# Nanobody substitutions against a Pseudomonas acyl carrier protein

Target, Pseudomonas acyl carrier protein: MEDKVLRLIEEAMEADEGTLSVGQPLDWDSIAVVAFMALADEHFGKTLSASRLSNCETVDDVIKLVSE

Starting nanobody binder, numbered sequentially: QVQLQESGGGLVQPGGSLRLSCAASGFTDSINMVRWYRQAPGEEREFVAFITWRKGITNYADSVKGRFTISRDNGKNTLYLQMNSLKPEDTAVYFCVAVLEGAGRSWGQGTQVTVSS

Computed backbone of the complex, before any changes:
């Protein structure tokens, strides 16, 4: 799951594969947040909150949110 | 490897409609999302809309919401951007982009849309 979440964040941000790491600060705009919400629904069947995702500071924060 | 080809651009009067096509070929099973972007001369590229490949979950920029509809031909590798109520401000080159599994991307060459009297 953690590797898949990281890869989906990269896809949502249109970052190259391997650009992000778990402890890295996450600086993404609203388009990337909404794209990740859509990809998470598609891949995990989860409905995530845009406001909670926007408040995530690191990739690890997003992983925790998906895992709830 | 994925290739994209846009088509359907042209000259249209304000208030008119166009439908753009984005035909994907190659290893299309690797596609997770398709996005449409547009770029007017001297401006930054602007997000227009996306659709997820399998479930068809869509999102639109506020500037086009309610006027544009992105869709995928069922079981086929062609996506459409239906553009209604076109305005001069919509004049741009429109690109489709495939976001691939593993964060790769494949860009089309673009198709010109001109909205003018």
């Amino acid at each position: 799951m953690e590797d898949k979440v990281l890869r989906l964040i990269e896809e949502a941000m249109e970052a190259d594969e391997g650009t992000l790491s778990v402890g890295q600060p996450l600086d993404w705009d609203s388009i990337a947040v909404v794209a990740f919400m859509a990809l998470a629904d598609e891949h995990f069947g989860k409905t995530l909150s845009a406001s909670r995702l926007s408040n995530c500071e690191t990739v690890d924060d997003v992983i925790k949110l998906v895992s709830e | 490897q994925v290739q994209l080809q846009e088509s359907g651009g042209g000259l249209v009067q304000p208030g008119g409609s166009l439908r753009l096509s984005c035909a994907a070929s190659g290893f299309t099973d690797s596609i997770n999302m398709v996005r449409w972007y547009r770029q007017a001369p001297g401006e930054e590229r602007e997000f227009v809309a996306f659709i997820t490949w399998r479930k068809g979950i869509t999102n639109y920029a506020d500037s086009v919401k309610g006027r544009f509809t992105i869709s995928r031909d069922n079981g086929k590798n062609t996506l459409y951007l239906q553009m209604n109520s076109l305005k001069p401000e919509d004049t741009a080159v429109y690109f489709c982009v495939a976001v691939l599994e593993g964060a790769g991307r494949s860009w089309g060459q673009g198709t010109q849309v001109t909205v003018s009297s």

All structures and binding effects here are computed predictions, not experimental measurements.

## Variant 1

The starting binder is the first template, the design each variant is built on and compared with. What do R35->Y and F50->W do?

Result: Predicted affinity falls sharply, and no reliable pose emerges. In the template, CDR1's R35 forms a salt bridge with target E14 and hydrogen-bonds to the A12 backbone, while CDR2's F50 rests on target V34, A35 and A38. Lost charge or added bulk could be responsible.

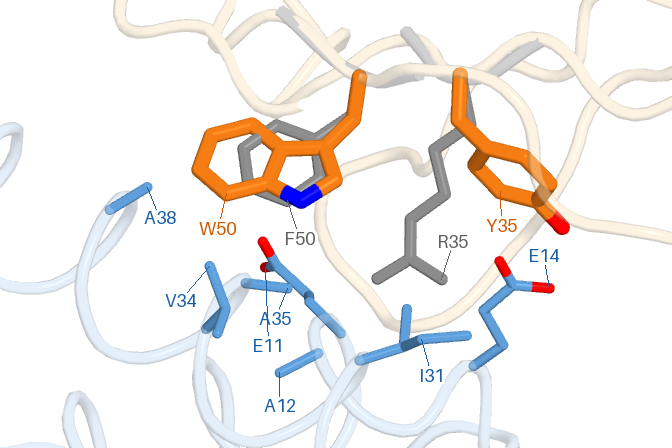
R35->Y and F50->W overlaid on the template near target E14 and A35, with old side chains gray, new ones orange and target residues blue. Only one of the repeated predictions is pictured each time, with dashes for its possible hydrogen bonds; a bond that most other predictions lack is treated as absent in the text.

## Variant 2

How does the binder fare with R35->M, T52->Y and I57->K?

Result: It is expected to bind far more weakly, and its placement is uncertain. Methionine cannot replace R35's salt bridge. In CDR2, tyrosine may crowd the spot where T52 hydrogen-bonds to target E42, and lysine puts charge where I57 meets target A38.

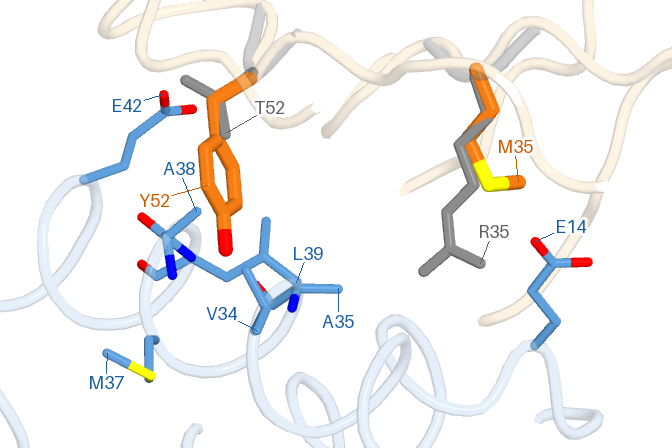
R35->M and T52->Y overlaid on the template near target E14, A38 and E42.

## Variant 3

What follows from V99->S in CDR3?

Result: The modelled interface improves, and this becomes the template. Valine presses against target E11, whereas serine only grazes it. Binder G102 loses its hydrogen bond to E11, but R35 and R105 gain bonds to the target backbone at E11 and A15, respectively. A smaller, polar residue may let these neighbors settle.

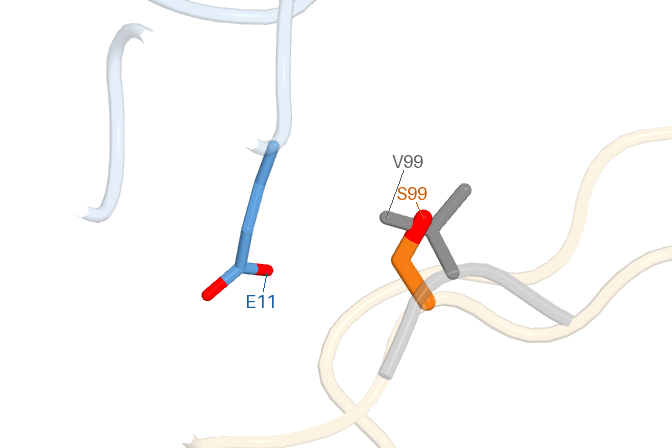
V99->S beside target E11.

## Variant 4

What happens with T52->D and L100->I?

Result: Affinity is expected to drop steeply, with no dependable pose. Aspartate replaces a hydrogen-bond partner of target E42 with a like charge, so repulsion is plausible. Binder L100 has little contact to lose, though its substitution is not tested separately.

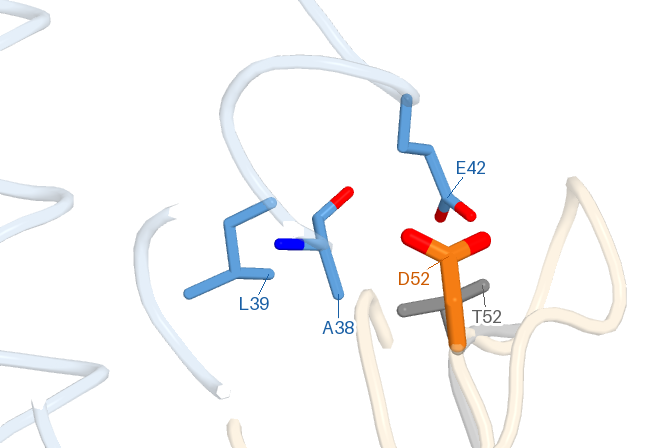
T52->D overlaid on the template near target A38 and E42.

## Variant 5

How does S99->L compare with the template?

Result: This variant is expected to be a weaker binder. Leucine reaches target E14, and binder R35 loses its hydrogen bond to the E11 backbone. A bulky hydrophobic group probably disturbs this polar cluster.

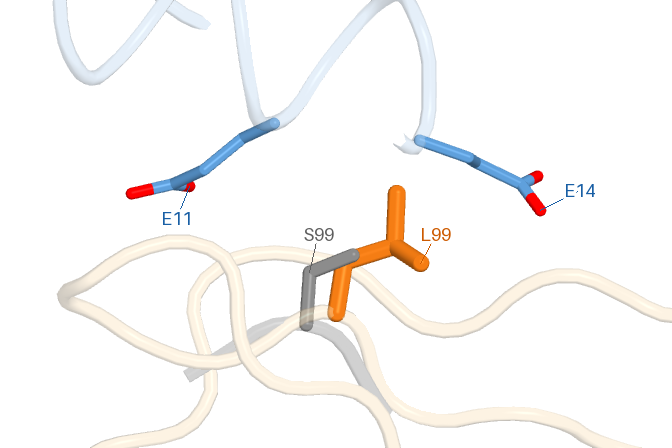
S99->L beside target E11 and E14.

## Variant 6

What comes of N32->K, M33->I and S99->E?

Result: The modelled interface deteriorates severely, leaving the pose unresolved. In the template's CDR1, N32 hydrogen-bonds to target E11 and H43, and M33 lies against target A35 and L39. Both fits may suffer, while the new glutamate could repel E11.

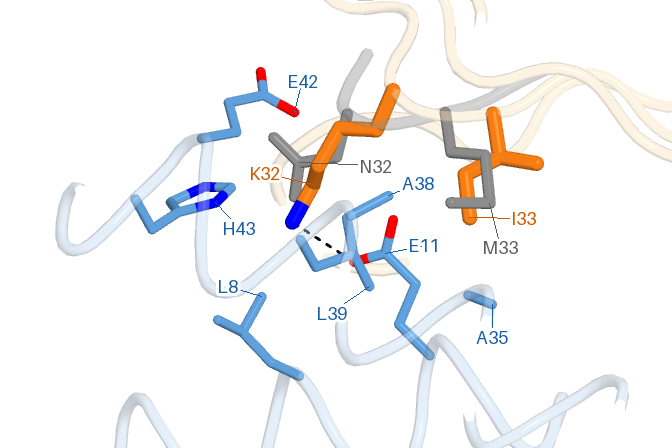
N32->K and M33->I overlaid on the template near target E11, L39 and H43.

## Variant 7

What is the effect of R35->Y with A103->T?

Result: The pair is expected to reduce affinity. Tyrosine gives up R35's salt bridge and backbone hydrogen bonds, merely brushing target A35, and threonine loosens CDR3's contact with target E17. Binder R105 trades two backbone bonds for a salt bridge with target E14, perhaps compensating in part.

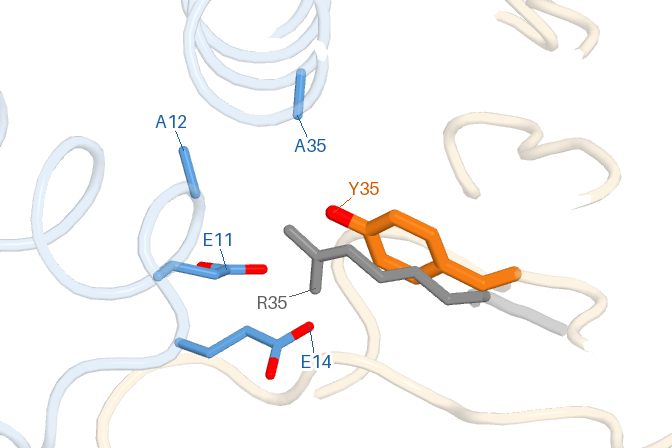
R35->Y near target E11, A12, E14 and A35.

## Variant 8

What does L100->F do alone?

Result: Predicted affinity is essentially unchanged, so the template stays. Both side chains only skim target E11, which may explain the tolerance.

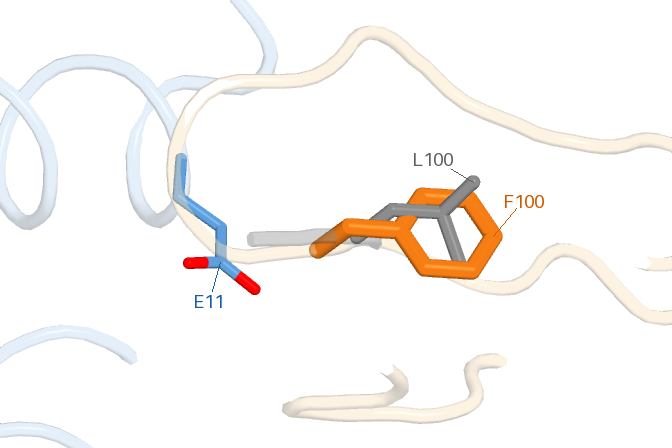
L100->F beside target E11.

## Variant 9

How do N32->S, K55->R and I57->W work together?

Result: Predicted affinity rises, and all three are carried forward. Serine keeps the hydrogen bonds to target E11 and H43 with less bulk, and CDR2's new arginine preserves the salt bridge to target D41. Tryptophan covers target A38 and D41, as isoleucine does, and extends to M37. That added hydrophobic contact may help, but no substitution can be credited individually.

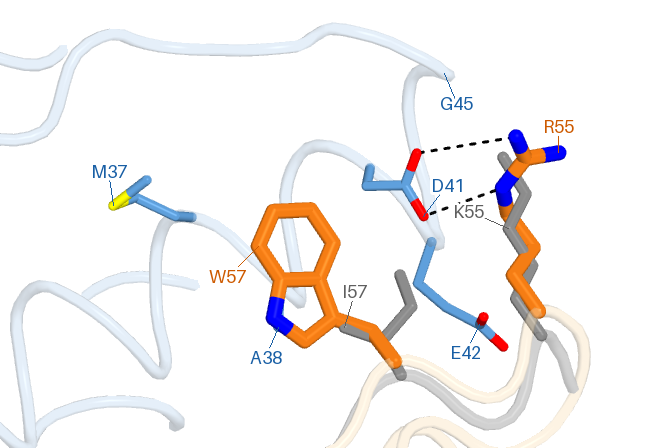
K55->R and I57->W beside target M37, A38, D41 and E42.

## Variant 10

Where do M33->W, R35->D and R105->N lead?

Result: Much weaker binding is predicted, without a trustworthy pose. Binder R35 and R105 both engage target E14, and R105 pairs with target D16. Removing both positive charges and adding a negative one probably clashes with this acidic loop, while tryptophan may overfill M33's site.

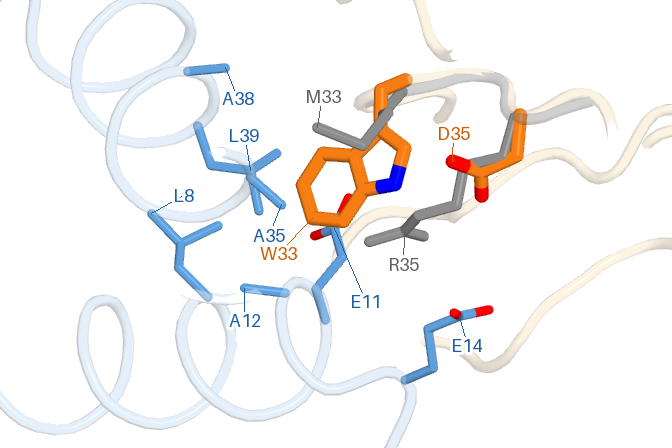
M33->W and R35->D overlaid on the template near target E14, A35 and L39.

## Variant 11

What about M33->E, R35->S and R55->V?

Result: Predicted affinity plunges, and the binder finds no clear position. Glutamate places charge by the hydrophobic target residues A35 and L39, serine is probably too short for R35's backbone bonds, and valine cannot form a salt bridge with target D41.

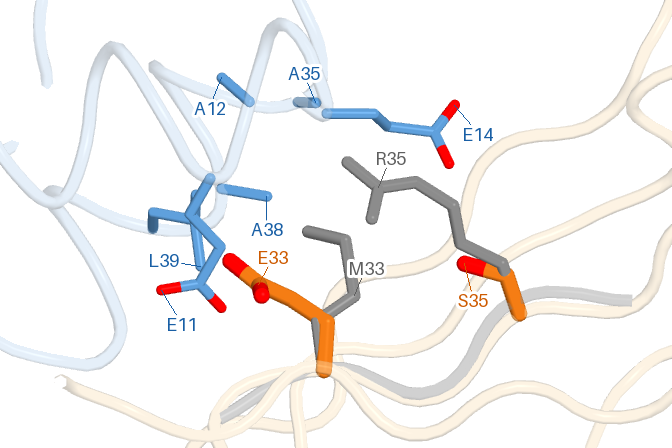
M33->E and R35->S overlaid on the template near target A12, E14 and L39.

## Variant 12

How does the interface respond to R35->K and S99->R?

Result: It deteriorates greatly in the model. Lysine pairs with target E14 and still bonds to the E11 backbone, but misses A12. Arginine reaches the target's A15 backbone while forfeiting the hydrogen bond that S99 makes to E11 in this template. Positive charge alone seems insufficient, and geometry probably matters too.

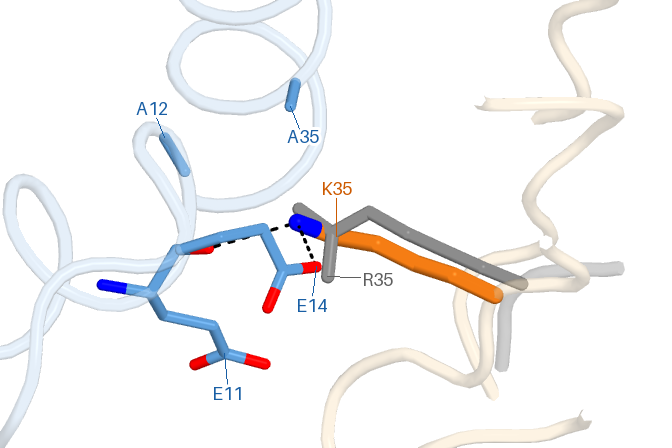
R35->K near target E11, A12 and E14.

## Variant 13

What changes with F50->I, R54->K and N59->G in CDR2?

Result: A far weaker binder is expected. Isoleucine touches target I31 and A35 but leaves V34 and A38, glycine also abandons V34, and lysine barely reaches target E42. Binder S32 loses its hydrogen bonds as well, suggesting that the whole nanobody shifts.

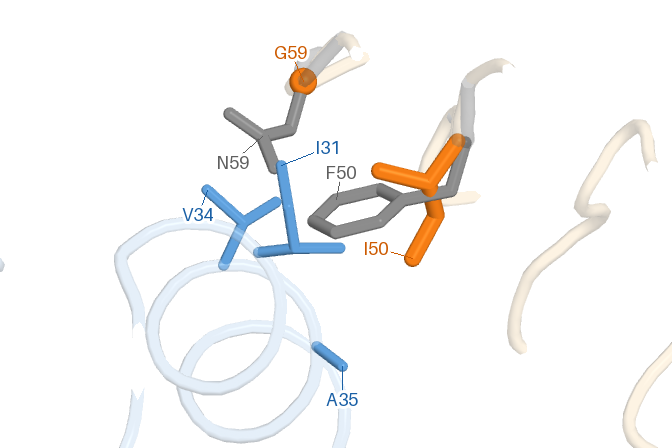
F50->I and N59->G near target I31, V34 and A35, with the template laid onto the new pose.

## Variant 14

What does S99->L do on the current template?

Result: It is expected to reduce affinity substantially. Leucine still contacts target E11, but its side chain cannot hydrogen-bond as serine's does, and binder S32 loses its bond to target H43. As in variant 5, a small polar residue appears better suited.

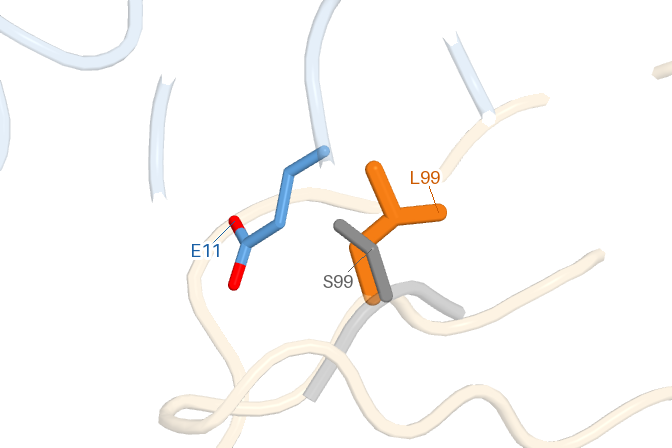
S99->L beside target E11.

## Variant 15

What is the outcome of R35->G, N59->T and G102->S?

Result: The modelled interface deteriorates badly, with no settled pose. Glycine erases R35's side-chain bonds to the target backbone at E11 and A12, a plausible cause. The other substitutions affect binder N59's contact with target V34 and a CDR3 glycine that hardly meets the target.

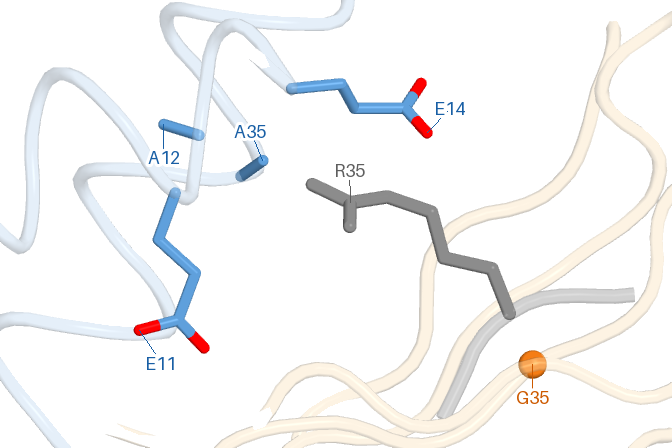
R35->G overlaid on the template near target E11, A12 and E14.

## Variant 16

How do S32->N, R35->S and R105->Q fare?

Result: Predicted affinity falls a long way, and the pose is doubtful. Asparagine at binder position 32 works in earlier templates, so suspicion rests on losing both arginines facing target E14 and D16.

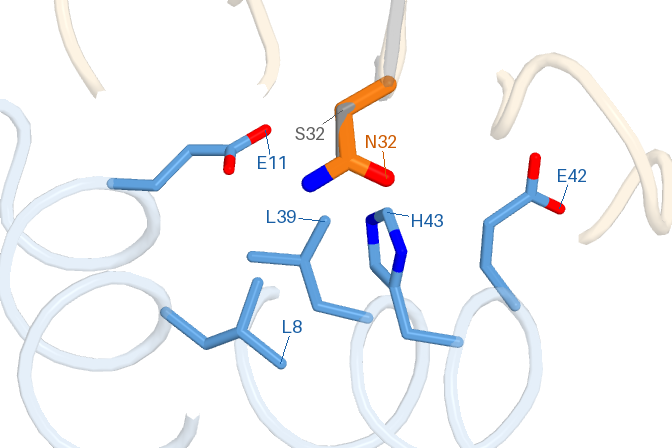
S32->N overlaid on the template near target E11 and H43.

## Variant 17

What follows from S32->P, R35->Y and R55->D?

Result: Binding is expected to be much weaker, and no convincing complex forms. Proline lacks serine's hydroxyl for target E11 and H43, tyrosine removes R35's charge, and aspartate may repel target D41 and E42.

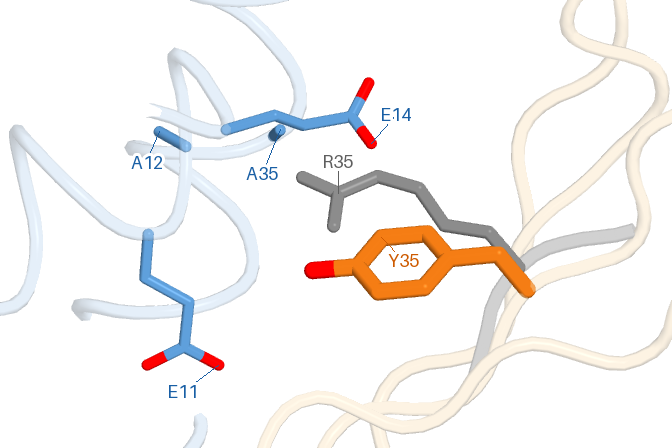
R35->Y overlaid on the template near target E11, A12 and E14.

## Variant 18

What happens when L100->F accompanies G104->R?

Result: The pair is expected to enhance affinity and enters the template. F100 only brushes target E11, and R104 makes no lasting contact. However, binder E101 gains a salt bridge to target R7 and contact with L8, and binder G102 bonds backbone to backbone with R7, suggesting a reshaped CDR3. L100->F alone is neutral on an earlier template, but G104->R is never isolated.

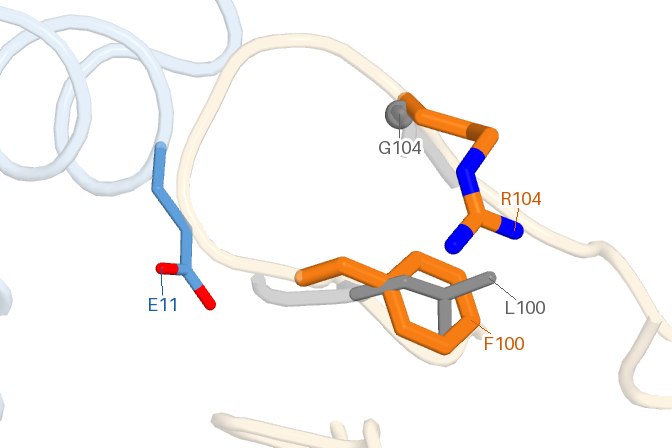
L100->F and G104->R, with target E11.

## Variant 19

What does E101->P do in CDR3?

Result: Predicted affinity holds about level, and the template keeps E101. Proline loses the salt bridges to target K4 and R7 but still rests on L8 and H43. New hydrogen bonds from the backbone of binder F100 and G102 to target E11 may offset the loss.

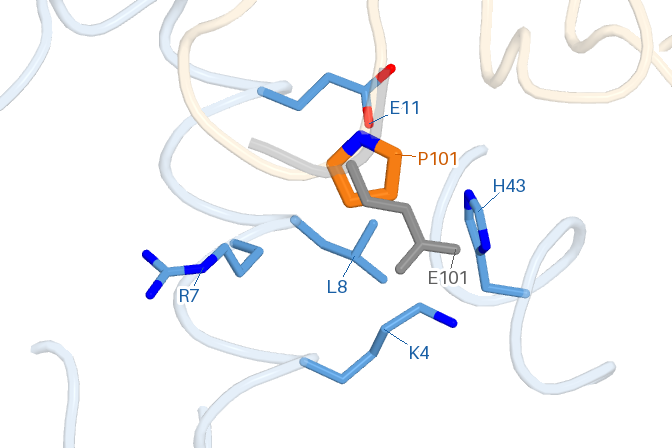
E101->P near target K4, R7, L8 and H43.

## What the predictions favor

Variant 18 is best overall, carrying N32->S, K55->R, I57->W, V99->S, L100->F and G104->R. It has a confidently modelled interface and is expected to bind far more strongly than the starting nanobody.

Final binder: QVQLQESGGGLVQPGGSLRLSCAASGFTDSISMVRWYRQAPGEEREFVAFITWRRGWTNYADSVKGRFTISRDNGKNTLYLQMNSLKPEDTAVYFCVASFEGARRSWGQGTQVTVSS

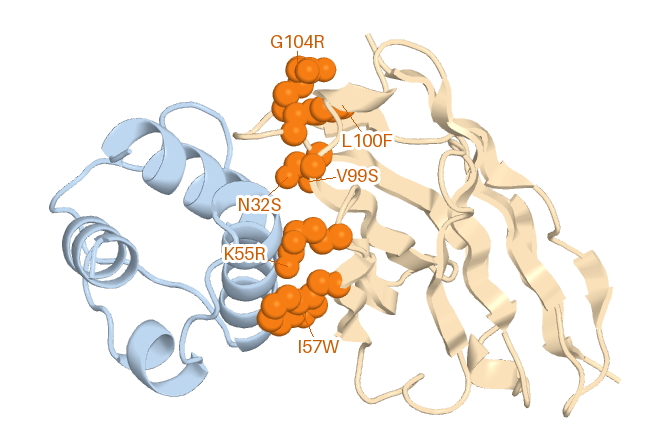
The final complex, with the target pale blue, the binder pale orange and the substituted side chains as orange spheres.

The predictions favor positive charges placed precisely against this acidic target. Binder R35 and R105 engage the stretch from target E11 to D16, helped by framework Y37, while binder R55 pairs with target D41. Every variant replacing R35 fares worse, although each carries other substitutions.

Hydrophobic binder residues M33, F47, F50 and W57 cover the target's helical face from I31 to L39. Small hydroxyl side chains suit binder positions 32, 52 and 99, which hydrogen-bond to target E11, E42 and H43. Binder positions 100 and 101 are more tolerant.

The models argue against bulk at binder position 99 and, less directly, against shrinking F50, removing the contact arginines or placing acidic side chains opposite the target's carboxylates.